# Exploring a minibinder against a multi-ubiquitin domain-containing protein

The surface this binder covers is a patch of strands and adjoining loops, with uncharged side chains set among many charged ones. It belongs to a multi-ubiquitin domain-containing protein, of which the sequence here may be a single domain. The binder is a helical, 93-residue minibinder that meets it through helices 3 and 4.

Target sequence: MTATQATTGTTKLATIVVNTKRHEWTEKKITYEQVVELAFPGQPYDPAGTLVEYSRGEGPDHSLRPGKDVPVKDGMVFDVEPANRS

Starting binder: VMRMLNSLQQALRNYAEIAQALNDVEQVIRSDAARDEAMRLVSDNLSRVMELAQQQLSRRDAMEAQREVRRLTREAYKLIDRIARARRRAAHQ

A model of the two together, with the target as the first chain:
């Protein structure tokens, strides 16, 4: 199987921000589902209505869609708009 | 909570004024720590406002306030990064 943890310690790869909160991320990529979990830990959500956008520094905003991932860079900022009914 | 959101908007305008002044000065952010510290301060302050909105407003009003806080967070980080990039460009010349 894949979960080999032969090395000591976890190497911190980047600090990212999700909805104002800083998180340390140790993987090369982050998925839509992981971002939403960081934003609203343990809360159910509707992928059809929960929007994730992100930016890398001053660059343009991008959308991150369910089932997709993006490479992680230090200082990335994610904005998760919760899917709520009126 | 609205007074806190207005104060945060003013703080972000102040960051923009600082960025403009720095664009007139060729200086270099030489340390990721300085950028990280600025980002940490923004994150801590805006997270507190988001929590207060959740606690003190109706669900609808809290959602609107939180959307604005998320927008301000993104704008603040873009500003900090713009300052850092401008300082690096000046160092390359």
């Amino acid at each position: 199987m894949t979960a080999t943890q032969a090395t000591t310690g976890t190497t911190k790869l980047a600090t990212i921000v999700v909805n104002t909160k800083r998180h340390e991320w140790t993987e090369k990529k982050i998925t839509y589902e992981q971002v939403v979990e960081l934003a609203f830990p343990g809360q159910p959500y509707d992928p059809a209505g929960t929007l994730v956008e992100y930016s890398r520094g001053e660059g343009p905003d991008h959308s991150l869609r369910p089932g997709k991932d993006v490479p992680v860079k230090d200082g990335m900022v994610f904005d998760v708009e919760p899917a709520n009914r009126s | 909570v609205m007074r806190m959101l207005n104060s945060l908007q003013q703080a972000l305008r102040n960051y923009a004024e600082i960025a403009q002044a720095l664009n007139d000065v060729e200086q270099v952010i030489r340390s990721d720590a300085a950028r990280d510290e600025a980002m940490r301060l923004v994150s801590d302050n805006l997270s507190r406002v988001m929590e207060l909105a959740q606690q003190q407003l109706s669900r609808r009003d809290a959602m609107e306030a939180q959307r604005e806080v998320r927008r301000l967070t993104r704008e603040a980080y873009k500003l900090i990064d713009r300052i850092a990039r401008a300082r690096r460009r000046a160092a390359h010349q």

All structures here are predicted, and every verdict on binding is computed from them rather than measured. Each step tries one swap on the working design, the best binder so far.

## Step 1: D81A

Q: What does D81A, in binder helix 4, do?

A: It leaves predicted binding about the same. Alanine rests against target G57 just as aspartate does, while binder R85 gains a salt bridge to target E58. The aspartate's charge appears dispensable, but the swap is not kept.

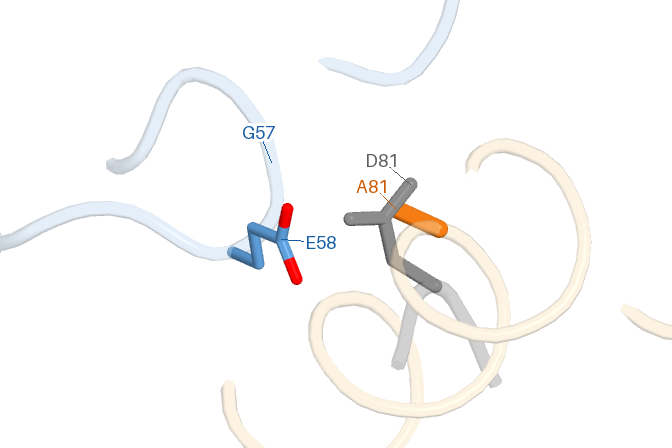
D81A beside target G57 and E58, with the old side chain gray, the new one orange and target residues blue. These views use one predicted model apiece and draw its polar contacts as dashes; the text counts only contacts that most of the models share.

## Step 2: R59S

Q: How does R59S, also in helix 4, fare?

A: It comes out level in the prediction. Neither residue makes lasting contact with the target. Salt bridges appear elsewhere, from binder E51 to target K21 and binder R85 to target E58, without evident benefit. R59 stays.

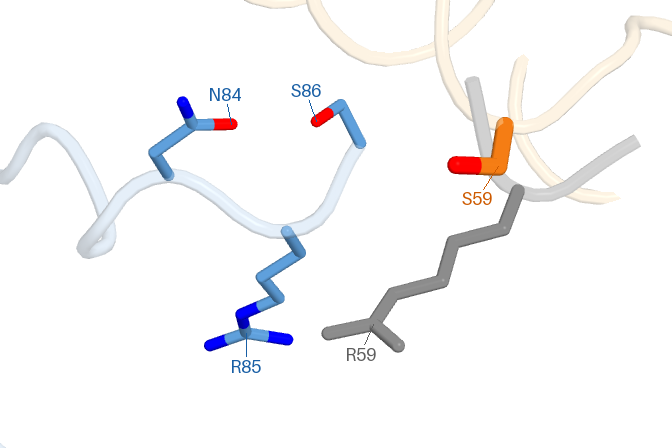
R59S with target N84, R85 and S86.

## Step 3: K78R

Q: What follows from K78R in helix 4?

A: Predicted binding is essentially unchanged. Lysine lies against target E58, whereas arginine leans on target G57 and hydrogen-bonds to its backbone. Both form a salt bridge with target D61, which may explain the tie. Lysine remains.

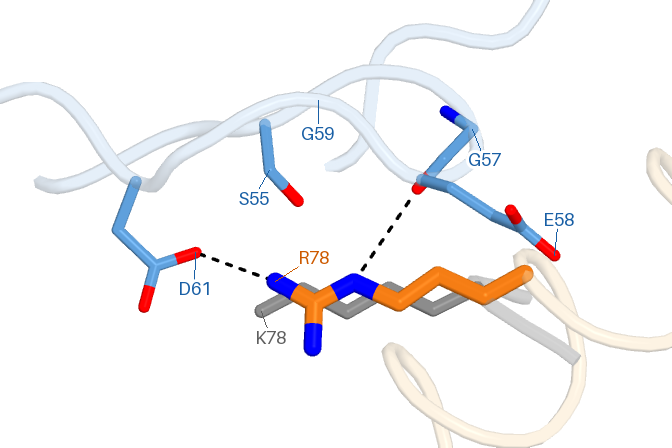
K78R near target G57, E58 and D61.

## Step 4: R74G

Q: What happens with R74G in helix 4?

A: The variant is a poorer predicted binder and is dropped. Arginine pairs with target E53 and D61 and lies across target V77 and D79. With glycine, the model cannot place the binder reliably, probably because both the charge and the packing suited to this acidic patch are gone.

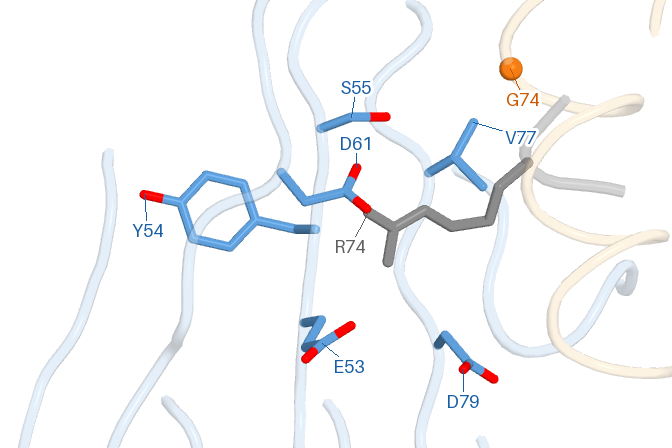
R74G among target E53, D61, V77 and D79.

## Step 5: L46Q

Q: How does L46Q, in helix 3, compare?

A: It comes out behind in the prediction. Leucine sits against target T20, and with glutamine the binder's placement is uncertain. A polar amide is plausibly a worse partner for the threonine's methyl group. The swap is discarded.

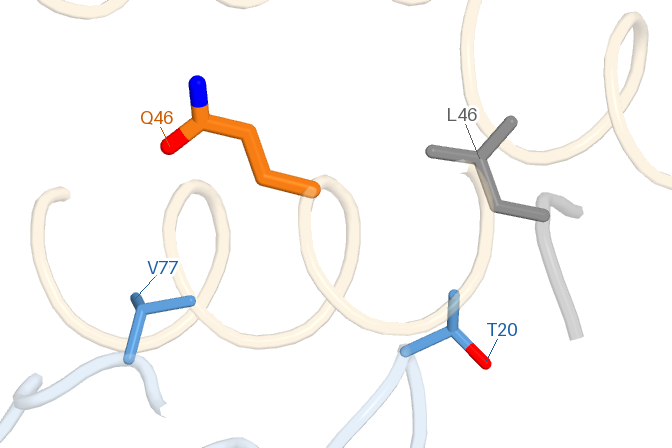
L46Q near target T20 and V77, with the variant laid onto the earlier design's pose.

## Step 6: T73D

Q: What is the effect of T73D in helix 4?

A: It is predicted to diminish binding, so threonine stays. Binder T73 also touches target T20, and the aspartate variant has no dependable modelled arrangement. The cost of partly burying a charge there is a possible cause.

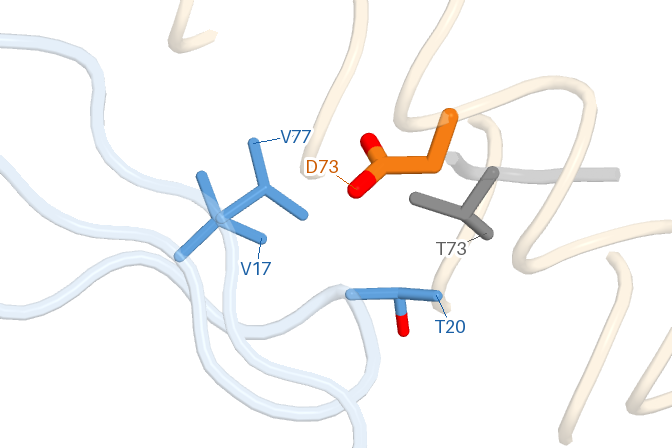
T73D beside target V17, T20 and V77.

## Step 7: M50S

Q: Where does M50S, in helix 3, leave the design?

A: About where it stands already in predicted binding. Methionine reaches target T20 and the shorter serine does not, so this particular contact seems to contribute little. The working design keeps M50.

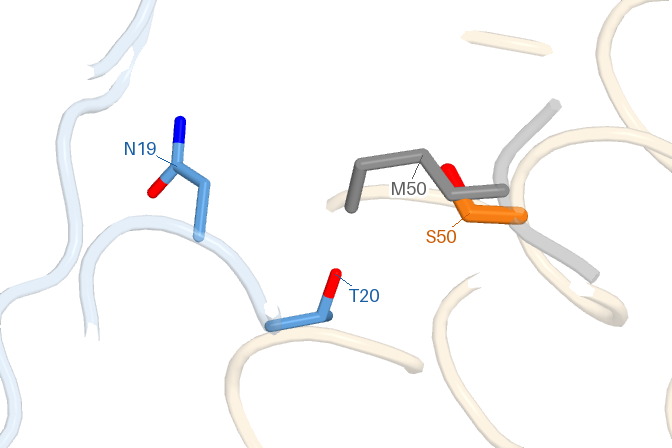
M50S with target N19 and T20.

## Step 8: R70K

Q: What does R70K do in helix 4?

A: It makes a poorer predicted binder and is set aside. Arginine lies against target N19 and D79, forms salt bridges with target D79 and E81, and hydrogen-bonds to the backbone of target V80. Lysine keeps the charge, yet the binding mode becomes uncertain. Arginine's reach and broad hydrogen-bonding tip probably matter here.

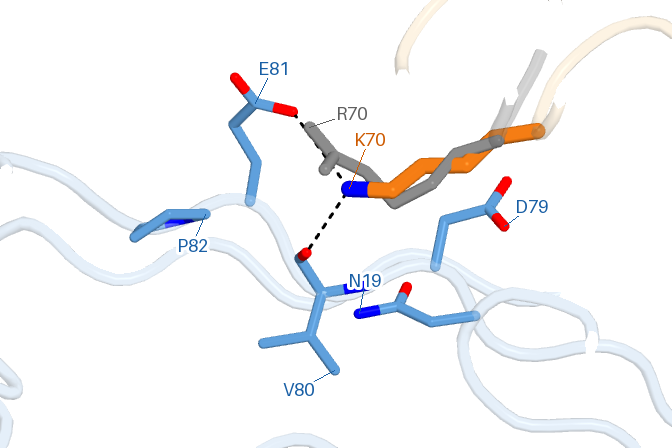
R70K among target N19, D79, V80 and E81.

## Step 9: R59I

Q: How does R59I, in helix 4, turn out?

A: The prediction is much the same, and the swap is not adopted. Isoleucine, like arginine, has no consistent target partner. Binder R70 loses its salt bridge to target D79 at no apparent cost.

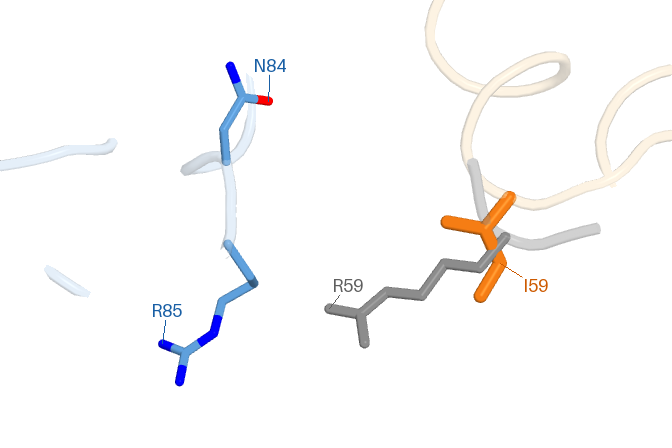
R59I with target N84 and R85.

## Step 10: L46F

Q: What comes of L46F in helix 3?

A: It is predicted to boost binding and joins the working design. Phenylalanine keeps leucine's contact with target T20. Binder Y77 now meets target G75, and binder R74 trades packing against target D79 for target S55, while binder R70 loses its bridge to target D79. Taken with the glutamine result, this suggests that a large nonpolar side chain suits the position.

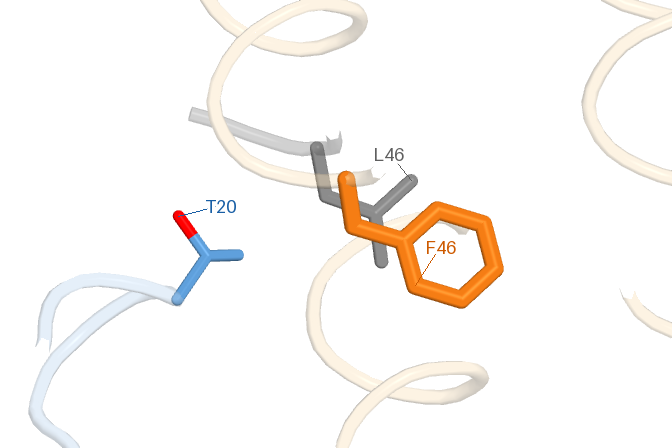
L46F beside target T20.

## Step 11: K78M

Q: With F46 in place, what does K78M do?

A: It comes out far behind in the prediction and is rejected. Lysine here runs along target G57 and E58, hydrogen-bonds to the backbone of target G59 and pairs with target D61. Methionine is similar in length but uncharged, and the binder no longer docks convincingly. This acidic loop seems to call for a positive charge.

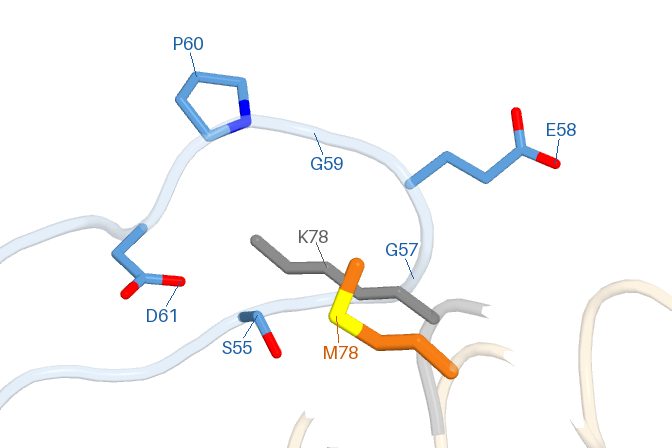
K78M alongside target G57, E58, G59 and D61.

## Step 12: K78R

Q: How does K78R fare now that the design carries F46?

A: This time it is a poorer predicted binder, so lysine stays. Arginine keeps the bridge to target D61, but hydrogen-bonds to the target backbone at G57 instead of G59 and gives up lysine's packing along the loop. Binder R74 also stops nestling against target S55 and D61. Given the tie in step 3, a swap's effect appears to depend on the rest of the design.

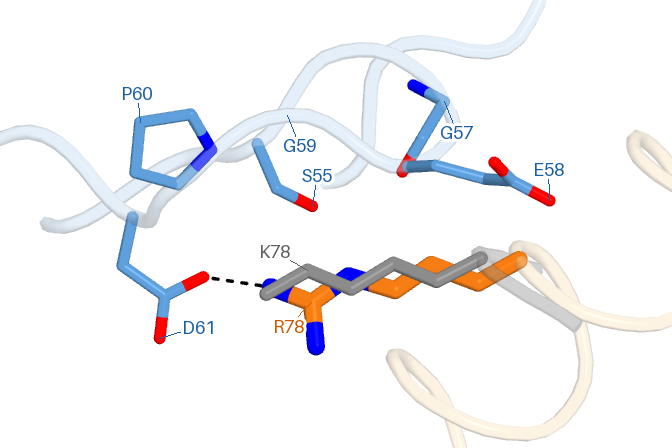
K78R near target S55, G57, G59 and D61.

## Step 13: A16P

Q: What happens with A16P in helix 2?

A: It comes out ahead in the prediction and is carried forward. Neither residue steadily touches the target. Elsewhere, binder S43 gains a hydrogen bond to target R22, while binder T73 parts from target T20 and binder D81 from target G57 and E58. These contacts do not explain the gain, though proline may alter the binder's own shape.

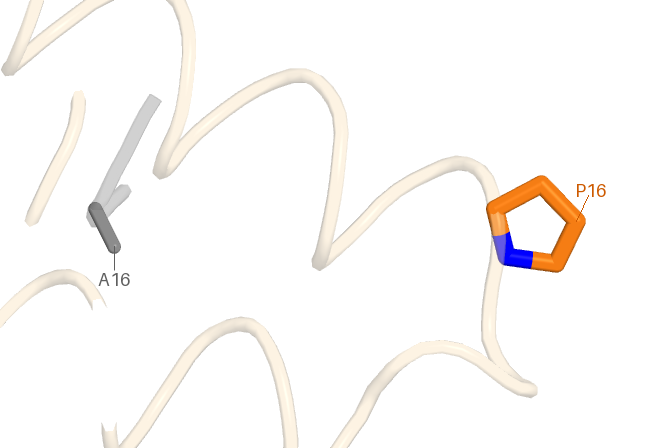
A16P, with the old binder laid onto the new pose and no target residue near enough to draw.

## Step 14: D81E

Q: What is the result of D81E in helix 4?

A: The variant is a better predicted binder and becomes the working design. Aspartate now has no stable target contact, whereas the longer glutamate just grazes target G57 and E58. Extra reach may help, but so faint a touch is a thin explanation.

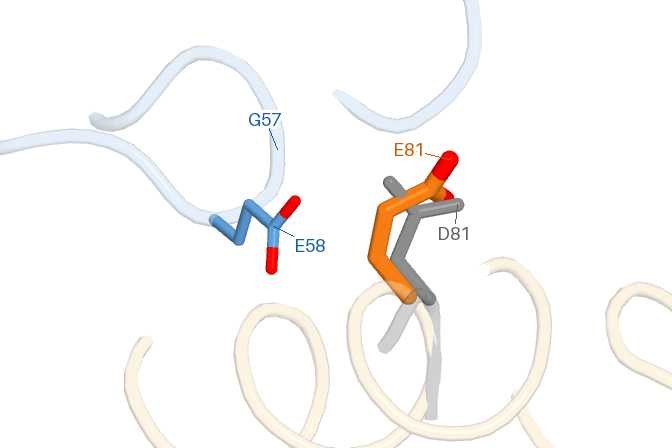
D81E beside target G57 and E58.

## Step 15: T73Y

Q: How does T73Y, in helix 4, affect the design?

A: It is predicted to diminish binding greatly and is not kept. Threonine is again touching target T20, and tyrosine extends that contact to target V17 and V77. Binder S43 and Y77 gain hydrogen bonds to the target backbone, but binder R35 loses its salt bridge to target D74 and binder R74 leaves target S55. The bulky ring may shift how the helices sit, despite its added contacts.

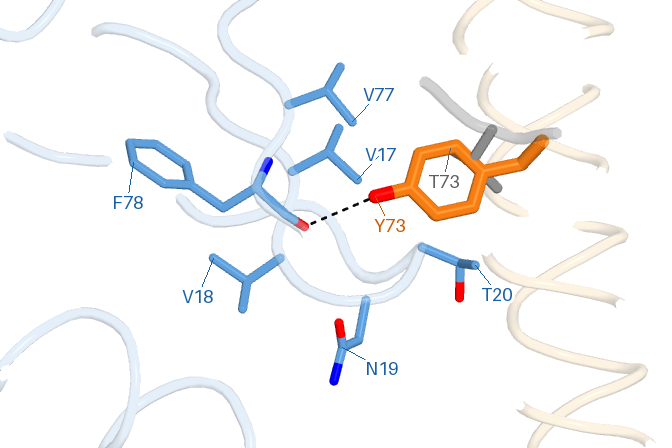
T73Y among target V17, T20 and V77.

## Step 16: Q54E

Q: What does Q54E do in helix 3?

A: Predicted binding holds about steady, and Q54 stays. Neither side chain engages the target consistently, and a new contact between binder R82 and target E58 makes no clear difference.

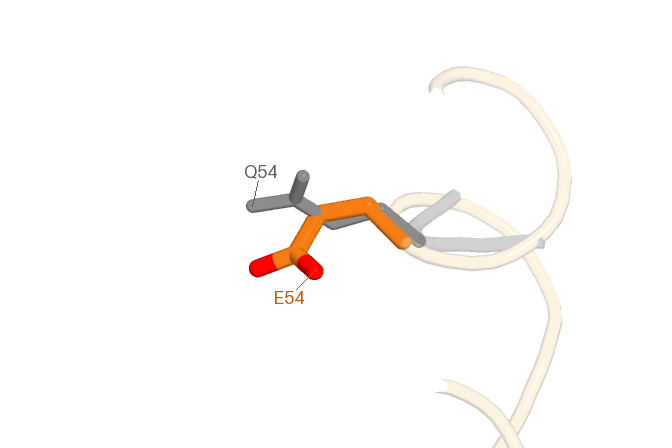
Q54E, with no target residue close enough to show.

## The resulting design

The best design carries A16P/L46F/D81E. It is a far better predicted binder than the start, and its interface is modelled with confidence.

Final sequence: VMRMLNSLQQALRNYPEIAQALNDVEQVIRSDAARDEAMRLVSDNFSRVMELAQQQLSRRDAMEAQREVRRLTREAYKLIERIARARRRAAHQ

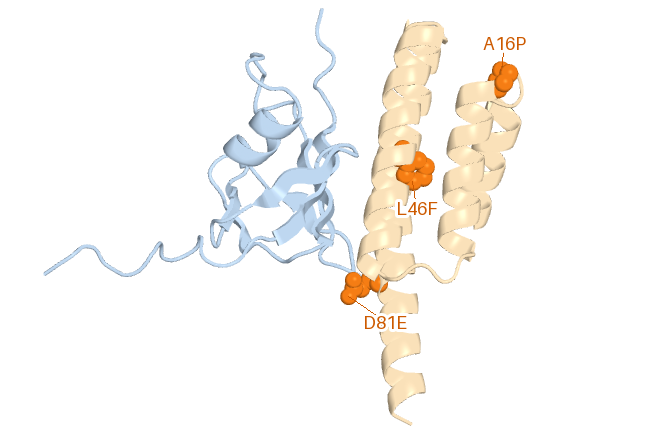
The whole final complex, with the target pale blue, the binder pale orange and side chains that differ from the start as orange spheres.

## What this target wants

The predictions favor positive side chains on binder helix 4, facing the target's acidic residues. Binder R70 pairs with target D79 and E81, binder R74 with target E53, D61 and D79, and binder K78 with target D61. Shape seems to count alongside charge, since arginine is preferred at 70 and, once F46 is present, lysine at 78.

Around target T20, they favor a large nonpolar residue at binder position 46 and a small, uncharged threonine at 73. Binder P16 and E81 are also favored, for reasons the contacts leave unclear, while binder positions 50, 54 and 59 tolerate the swaps tried.

On the binder, the predictions argue against removing the charge at 74 or 78, placing a polar side chain at 46, and putting an acid or a bulky ring at 73.